The target is a nucleotidyltransferase domain-containing protein from Chloroflexota.

Target sequence: MSKATTAALQEVKQALIDLYGVRFNQLVLYGSYARGAATAASDVDLMVVLNDDVNPATEIERLNSTVSDICLRHDLLISTFPVSLVWFEQQRSPLFLNIRREGVPL

Starting minibinder: SDALEIKSFVYQVKKILDKFSPERLKGALKRIESYIEILKEELEEYKDDPEIYSIIEDLLKEVEELREEVKKQL

Co-folded model of the target and the binder:
């Protein structure tokens, strides 16, 4: 993963810590970047784990507003997926199994 | 779960669609086509569950509309 991409992800993490405060649990990289299979056209896939209950519609809107400026400044498409810690620990769908196998905490 | 991940992607692309470079729009289009394929497979999987089928069908329509918007920018 390039230095430019690493810097963008550090900026995202800090922005989310600032946005969520004590609600913020962790940021997890998954998908092609986590597997080392990313190309120049690949999206950066991030899971945002929050300590409390998550209303998906509300959190998606807040996340997209926060991250879009970073995407444009770094010329990256960064996709975020908000989940509660309980959901993150307990879900057994293929997505969550892949994250447990391949996910990279940031 | 998967629907929320796709929905978040759709929101993000719509928010910055008119400001992306052609290279990024082509990358987004590849992801859009991948989601369309996944959603079509899920429609077949959930044929016998009308509630879930309807949710997938609505999301597929939304992603297909986004595809056309992205193509217009290219």
């Amino acid at each position: 993963m390039s230095k430019a991409t690493t810097a963008a992800l550090q900026e995202v993490k800090q922005a989310l810590i600032d946005l969520y405060g004590v609600r913020f649990n962790q940021l997890v990289l998954y998908g092609s970047y986590a597997r080392g299979a990313a190309t120049a056209a690949s999206d950066v896939d991030l899971m945002v784990v929050l300590n409390d209950d998550v209303n998906p519609a509300t959190e998606i809107e807040r996340l997209n507003s926060t991250v879009s400026d970073i995407c444009l400044r770094h010329d990256l498409l960064i996709s975020t997926f908000p989940v509660s810690l309980v959901w993150f620990e307990q879900q057994r769908s293929p997505l969550f199994l892949n994250i447990r196998r391949e996910g990279v905490p940031l | 779960s998967d629907a929320l991940e796709i929905k978040s992607f759709v929101y993000q692309v719509k928010k910055i669609l008119d400001k992306f470079s052609p290279e990024r729009l082509k990358g987004a289009l590849k992801r859009i086509e991948s989601y369309i394929e996944i959603l079509k497979e899920e429609l077949e999987e959930y044929k016998d569950d009308p509630e879930i089928y309807s949710i997938i069908e609505d999301l597929l329509k939304e992603v297909e509309e986004l595809r056309e918007e992205v193509k217009k920018q290219l």

All structures and binding effects described here are computed, and none is measured.

The first variant, p.Phe9Leu, underperforms the starting design in silico. Phe9, in the binder's first helix, rests against target Leu77, whereas the leucine variant cannot be placed reliably on the target. Leucine is hydrophobic but smaller, so the size or flat face of the ring may matter here. The starting design remains the incumbent.

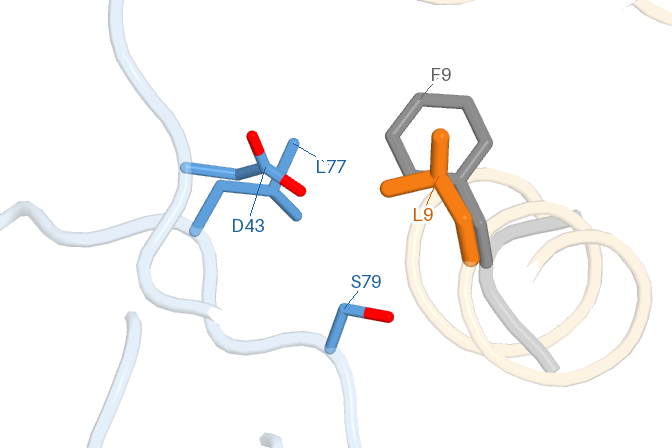
The p.Phe9Leu site with target Asp43, Leu77 and Ser79, showing the old side chain in gray, the new one in orange and target residues in blue. Only one of the repeated predictions is pictured each time, with dashes for its possible hydrogen bonds; the description keeps to bonds found in a majority of the models.

With p.Arg31Gly, computed binding goes down. Arg31, in the binder's second helix, forms salt bridges with target Asp43 and Asp45. Glycine removes the positive charge that complements these acids and also tends to loosen helices. Either effect could explain why no dependable binding mode emerges.

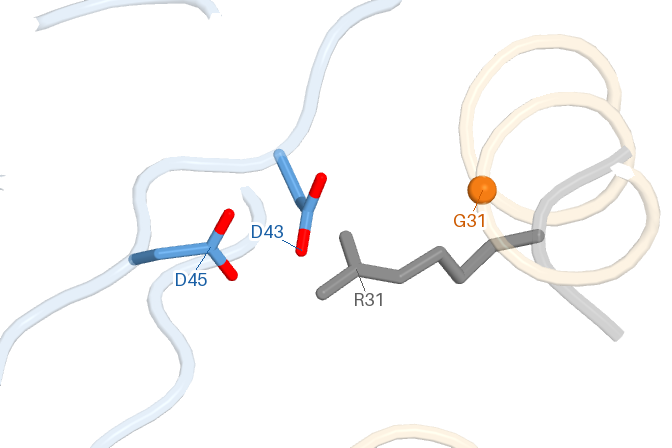
The p.Arg31Gly site with target Asp43 and Asp45.

The edit p.Ile16Lys is predicted to diminish binding sharply. Binder Ile16 lies against Ser68, Cys71 and Leu72 on a target helix. The variant's placement is uncertain, but a charged amine is probably costly to bury against this uncharged, largely nonpolar patch.

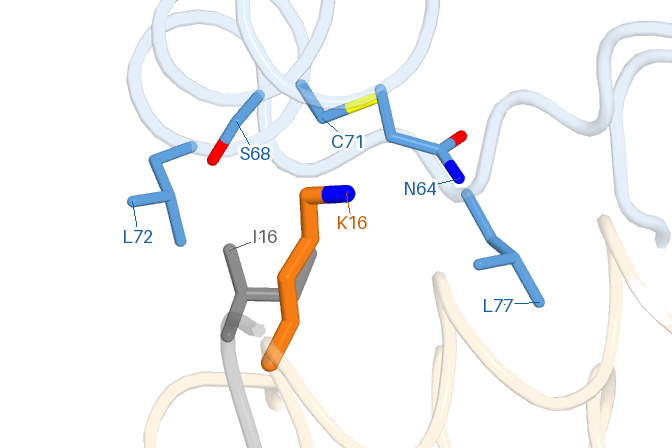
The p.Ile16Lys site with target Asn64, Ser68, Cys71, Leu72 and Leu77.

Next, p.Arg24Tyr underperforms in silico. Arg24, in the binder's second helix, hydrogen-bonds to the backbone of target Ala40 and Asp75 and leans on Asp75 and Leu76. The tyrosine variant yields no trustworthy complex, plausibly because a rigid ring with one hydroxyl cannot bridge the two target loops as arginine does.

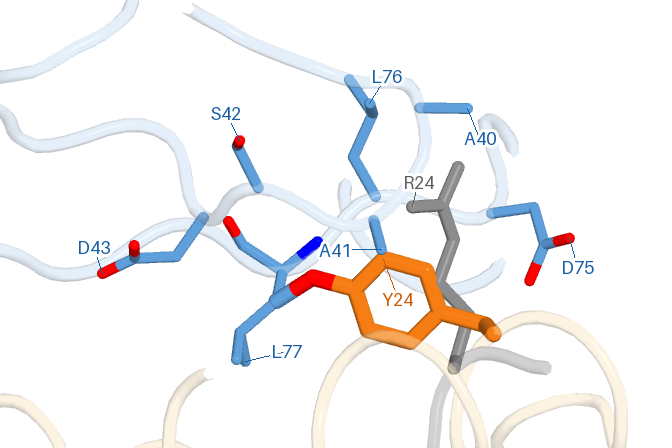
The p.Arg24Tyr site with target Ala40, Ala41, Ser42, Asp43, Asp75, Leu76 and Leu77.

Computed binding goes down for p.Ser1Arg + p.Leu4Ile. The binder's N-terminal Ser1 has no stable target contact, while Leu4 sits against target Pro56 and Phe81. Isoleucine branches nearer the backbone and might fit less well, but the variant's pose is unresolved and this comparison cannot separate the edits.

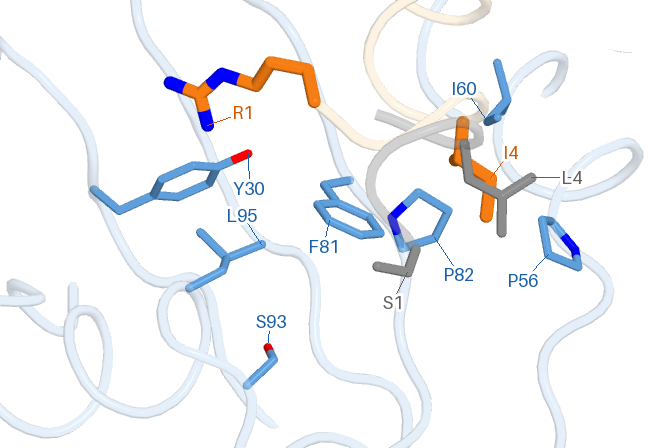
The p.Leu4Ile and p.Ser1Arg sites with target Tyr30, Pro56, Ile60, Phe81, Pro82, Ser93 and Leu95.

The pair p.Ser8Asp + p.Glu23Met underperforms by a wide margin in silico. Binder Ser8 touches target Ile60 and hydrogen-bonds to the Thr80 backbone, while binder Glu23 only grazes target Ala40. No reliable complex is obtained. Burying a carboxylate beside Ile60 is a plausible cause, although neither edit is tested alone.

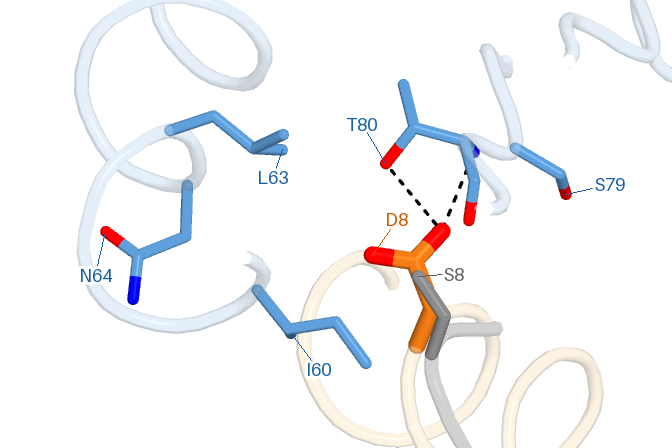
The p.Ser8Asp site with target Ile60, Leu63, Asn64, Ser79 and Thr80.

With p.Glu23Gln, computed binding is essentially unchanged. Both side chains merely brush target Ala40 from the start of the binder's second helix, so the charge at this peripheral position appears to matter little. The edit is not kept.

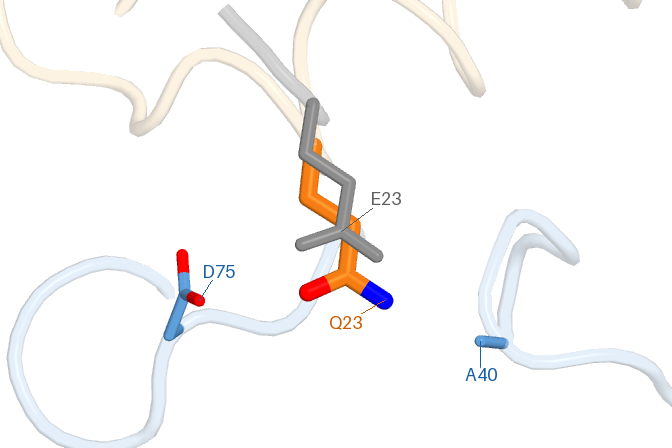
The p.Glu23Gln site with target Ala40 and Asp75.

On its own, p.Ser1Arg is predicted to diminish binding. The variant cannot be positioned with confidence, and because Ser1 has no lasting contact to lose, the contacts do not explain the result. This edit could account for the earlier decline of p.Ser1Arg + p.Leu4Ile, leaving the effect of isoleucine unknown.

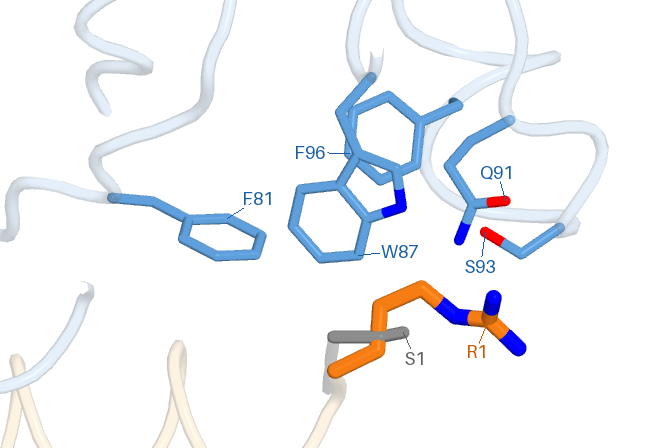
The p.Ser1Arg site with target Phe81, Trp87, Gln91, Ser93 and Phe96.

The variant p.Glu5Ile roughly matches the incumbent in silico. Binder Glu5 hydrogen-bonds to target Tyr30 and lies against Tyr30 and Phe81, but sits near the like-charged Asp45. Isoleucine gives up the hydrogen bond, removes the charge and contacts target Phe81 and Leu95. The gains and losses seem to cancel, and Glu5 stays.

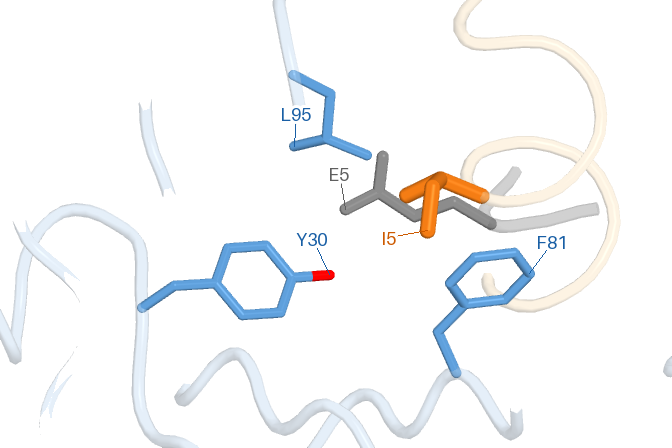
The p.Glu5Ile site with target Tyr30, Phe81 and Leu95.

For p.Ser8Leu, computed binding goes up substantially. Leucine forfeits serine's hydrogen bond to the target Thr80 backbone but extends the contact with Ile60 to Pro56 and Phe81, apparently filling a hydrophobic hollow. Binder Asp2, Leu4 and Gln12 gain contact with target Leu95, Trp87 and Ile60, respectively. Meanwhile, binder Phe9 eases away from target Leu77, and Gln12 leaves Asn64 and the Ile78 backbone. This variant becomes the incumbent.

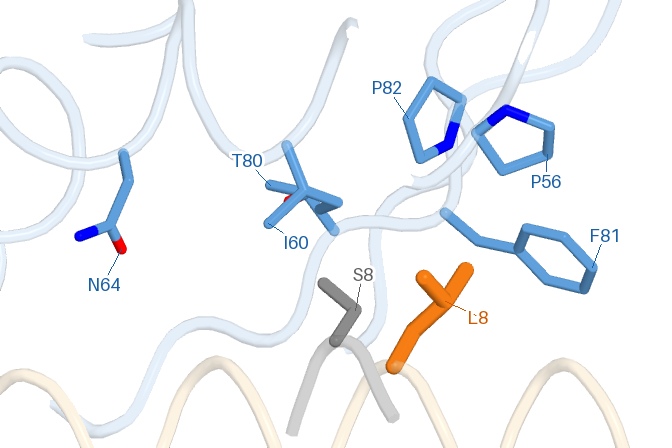
The p.Ser8Leu site with target Pro56, Ile60, Asn64, Thr80, Phe81 and Pro82.

The combination p.Leu8Asn + p.Arg24Tyr is predicted to diminish binding greatly. It puts a polar amide where binder Leu8 meets the hydrophobic patch and removes Arg24's backbone hydrogen bonds and its salt bridge, present in this incumbent, to target Asp75. The binding mode becomes uncertain. Both edits may contribute, since p.Arg24Tyr alone already lowers computed binding in the starting design.

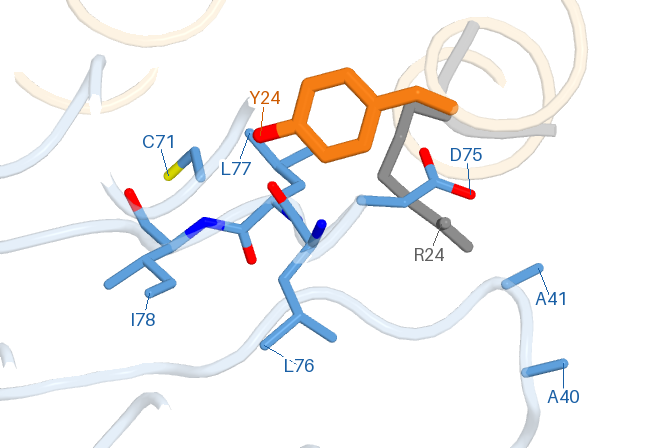
The p.Arg24Tyr site, with the variant laid onto the incumbent's pose, beside target Ala40, Ala41, Cys71, Asp75, Leu76, Leu77 and Ile78.

The edit p.Phe9Tyr outperforms the incumbent in silico. Binder Phe9 only skims target Asp43, Leu77 and Ser79, whereas tyrosine hydrogen-bonds to Asp43 and settles against Asp43 and Ser79. Together with the leucine result, this suggests the site suits a ring, preferably with a polar tip. Binder Glu23 also gains contact with target Ala40 and Ala41, while binder Asp2 leaves target Leu95. Tyr9 joins Leu8 in the incumbent.

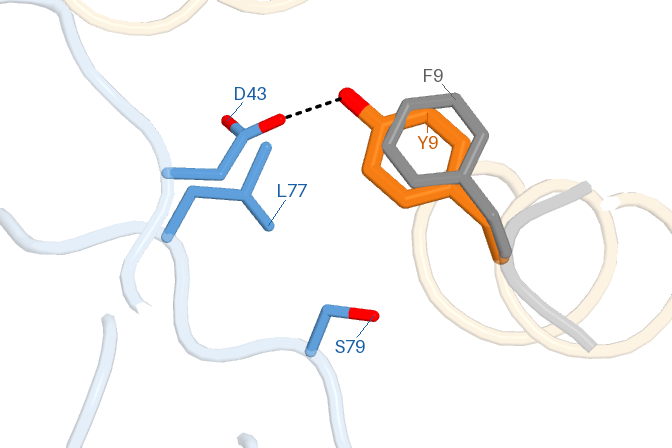
The p.Phe9Tyr site with target Asp43, Leu77 and Ser79.

Computed binding goes down steeply with p.Gln12Glu. Binder Gln12 rests on target Ile60 and hydrogen-bonds to both the backbone and side chain of Thr80. Glutamate has nearly the same shape but is charged and lacks the amide's donor group, a likely reason why the variant finds no well-defined pose.

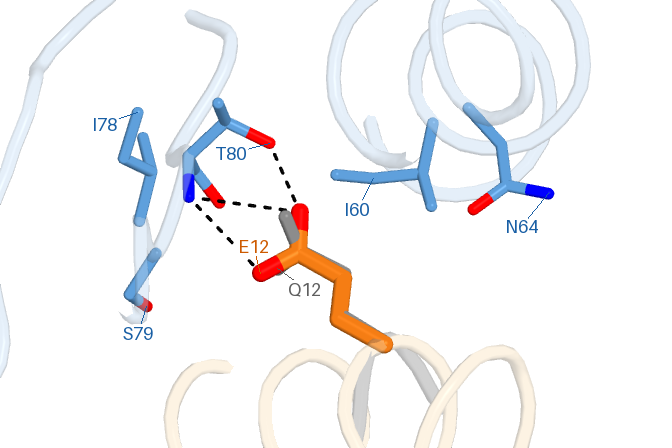
The p.Gln12Glu site with target Ile60, Asn64, Ile78, Ser79 and Thr80.

The variant p.Val13Tyr underperforms in silico. Binder Val13 scarcely reaches target Leu77, while tyrosine presses against it and hydrogen-bonds to the Ile78 backbone. Binder Gln12 also bonds to that backbone, and Phe20 gains target Cys71 and Leu72. However, binder Tyr9 loses its packing against target Asp43 and Ser79, and Gln12 leaves Ile60. The bulky ring may displace neighbors whose contacts are worth more.

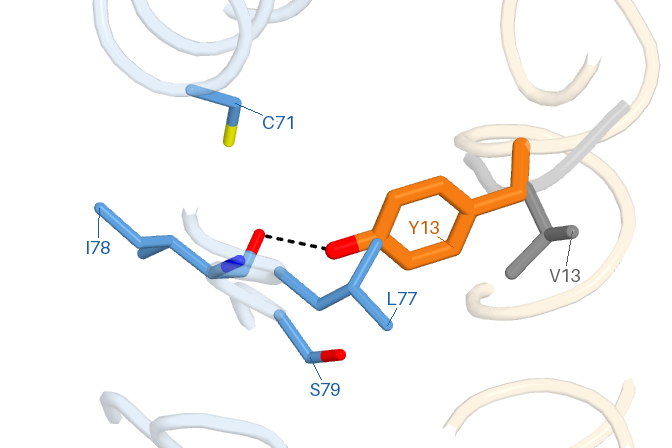
The p.Val13Tyr site with target Cys71, Leu77, Ile78 and Ser79.

Together, p.Ala28Ile + p.Ile38Gly are predicted to boost binding. In the binder's second helix, Ile28 packs against target Leu77, which alanine hardly reaches, while position 38 has no persistent target contact before or after. Binder Glu5 gains contact with target Tyr30, and Phe20 with Cys71 and Leu72. Binder Glu23 withdraws from target Ala40 and Ala41, and Arg24 loses its Asp75 salt bridge. Better coverage of Leu77 is a plausible explanation, but neither edit is isolated. Both enter the incumbent.

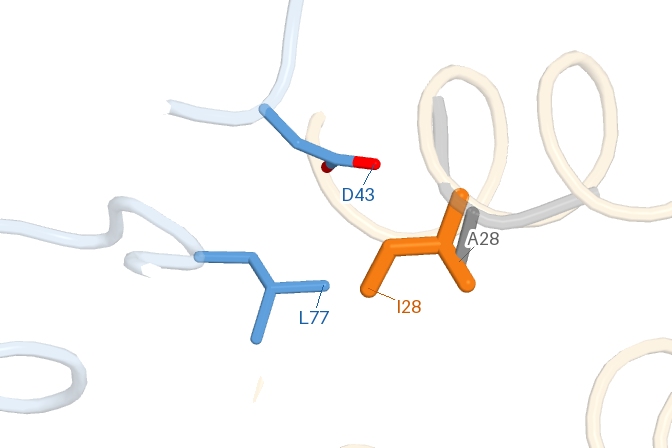
The p.Ala28Ile site with target Asp43 and Leu77.

With p.Phe20Leu + p.Leu66Ala, computed binding goes down. From a binder loop, Phe20 spans target Cys71, Leu72 and Leu77, whereas leucine only brushes Leu72. Position 66, in the third helix, stays off the interface. Binder Tyr11 gains a hydrogen bond to target Glu61 but leaves Asn64, and Gln12 adds packing against Thr80. Binder Leu4 and Glu5 lose their packing against target Pro56 and Tyr30, respectively. Reduced hydrophobic coverage may be responsible, though Ala66 could also weaken the fold.

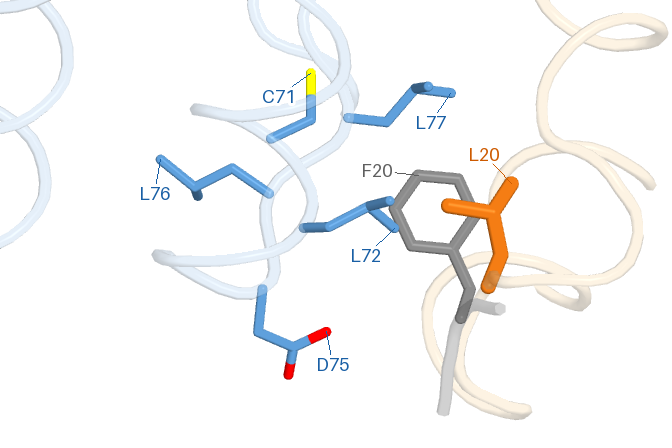
The p.Phe20Leu site with target Cys71, Leu72, Asp75, Leu76 and Leu77.

The edit p.Ile6Ala is predicted to diminish binding markedly. Neither side chain makes steady contact with the target, so direct contacts offer no explanation. Binder Glu5 and Phe20 lose packing against target Tyr30 and Cys71, respectively, and the Ser21 backbone loses a hydrogen bond to Asp75, while Arg31 gains contact with Asp43. Ile6 may help hold the binder's helices in position.

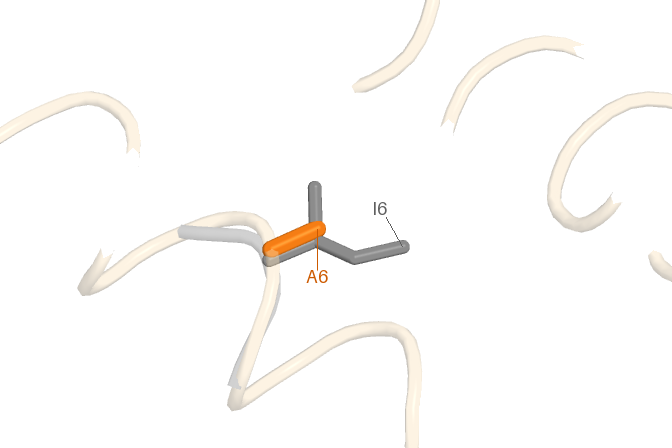
The p.Ile6Ala site, with no target residue close enough to be drawn.

The best design overall carries p.Ser8Leu + p.Phe9Tyr + p.Ala28Ile + p.Ile38Gly. It far outperforms the starting design in silico, and its interface is modelled with confidence.

Final minibinder: SDALEIKLYVYQVKKILDKFSPERLKGILKRIESYIEGLKEELEEYKDDPEIYSIIEDLLKEVEELREEVKKQL

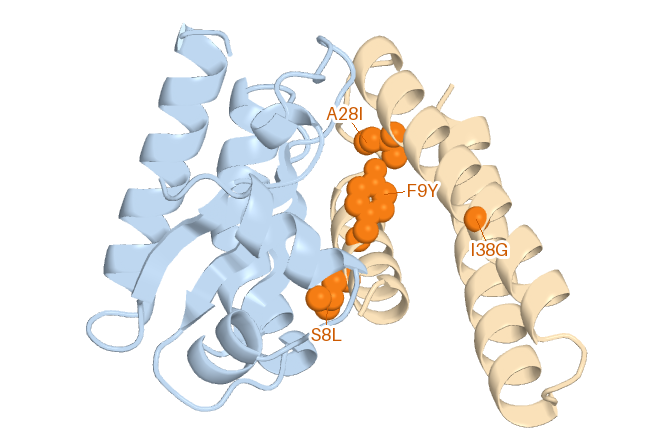
The final complex, with the target in pale blue, the binder in pale orange and the side chains that differ from the start as orange spheres.

The predictions favor a binder that covers two hydrophobic patches on this target. Binder Leu4 and, above all, Leu8 occupy the patch formed by Pro56, Ile60 and Phe81. Binder Ile16, Phe20 and Ile28 share the patch formed by Cys71, Leu72 and Leu77, with Val13 better left small than enlarged to tyrosine. Polar contacts call for hydrogen-bond donors and positive charge: Tyr9 for target Asp43, a neutral Gln12 for Thr80, Arg24 for the backbone of the Ala40 and Asp75 loops, and Arg31 for Asp43 and Asp45. Binder position 5 tolerates isoleucine and position 23 glutamine.

The predictions disfavor lysine at binder position 16, glutamate at 12, leucine at 9 and replacement of either interface arginine. Polar residues at 8 and a smaller side chain at 20 also look unfavorable, though that evidence comes partly or wholly from paired edits. Positions without target contacts are not automatically free to change, since both arginine at 1 and alanine at 6 lower computed binding.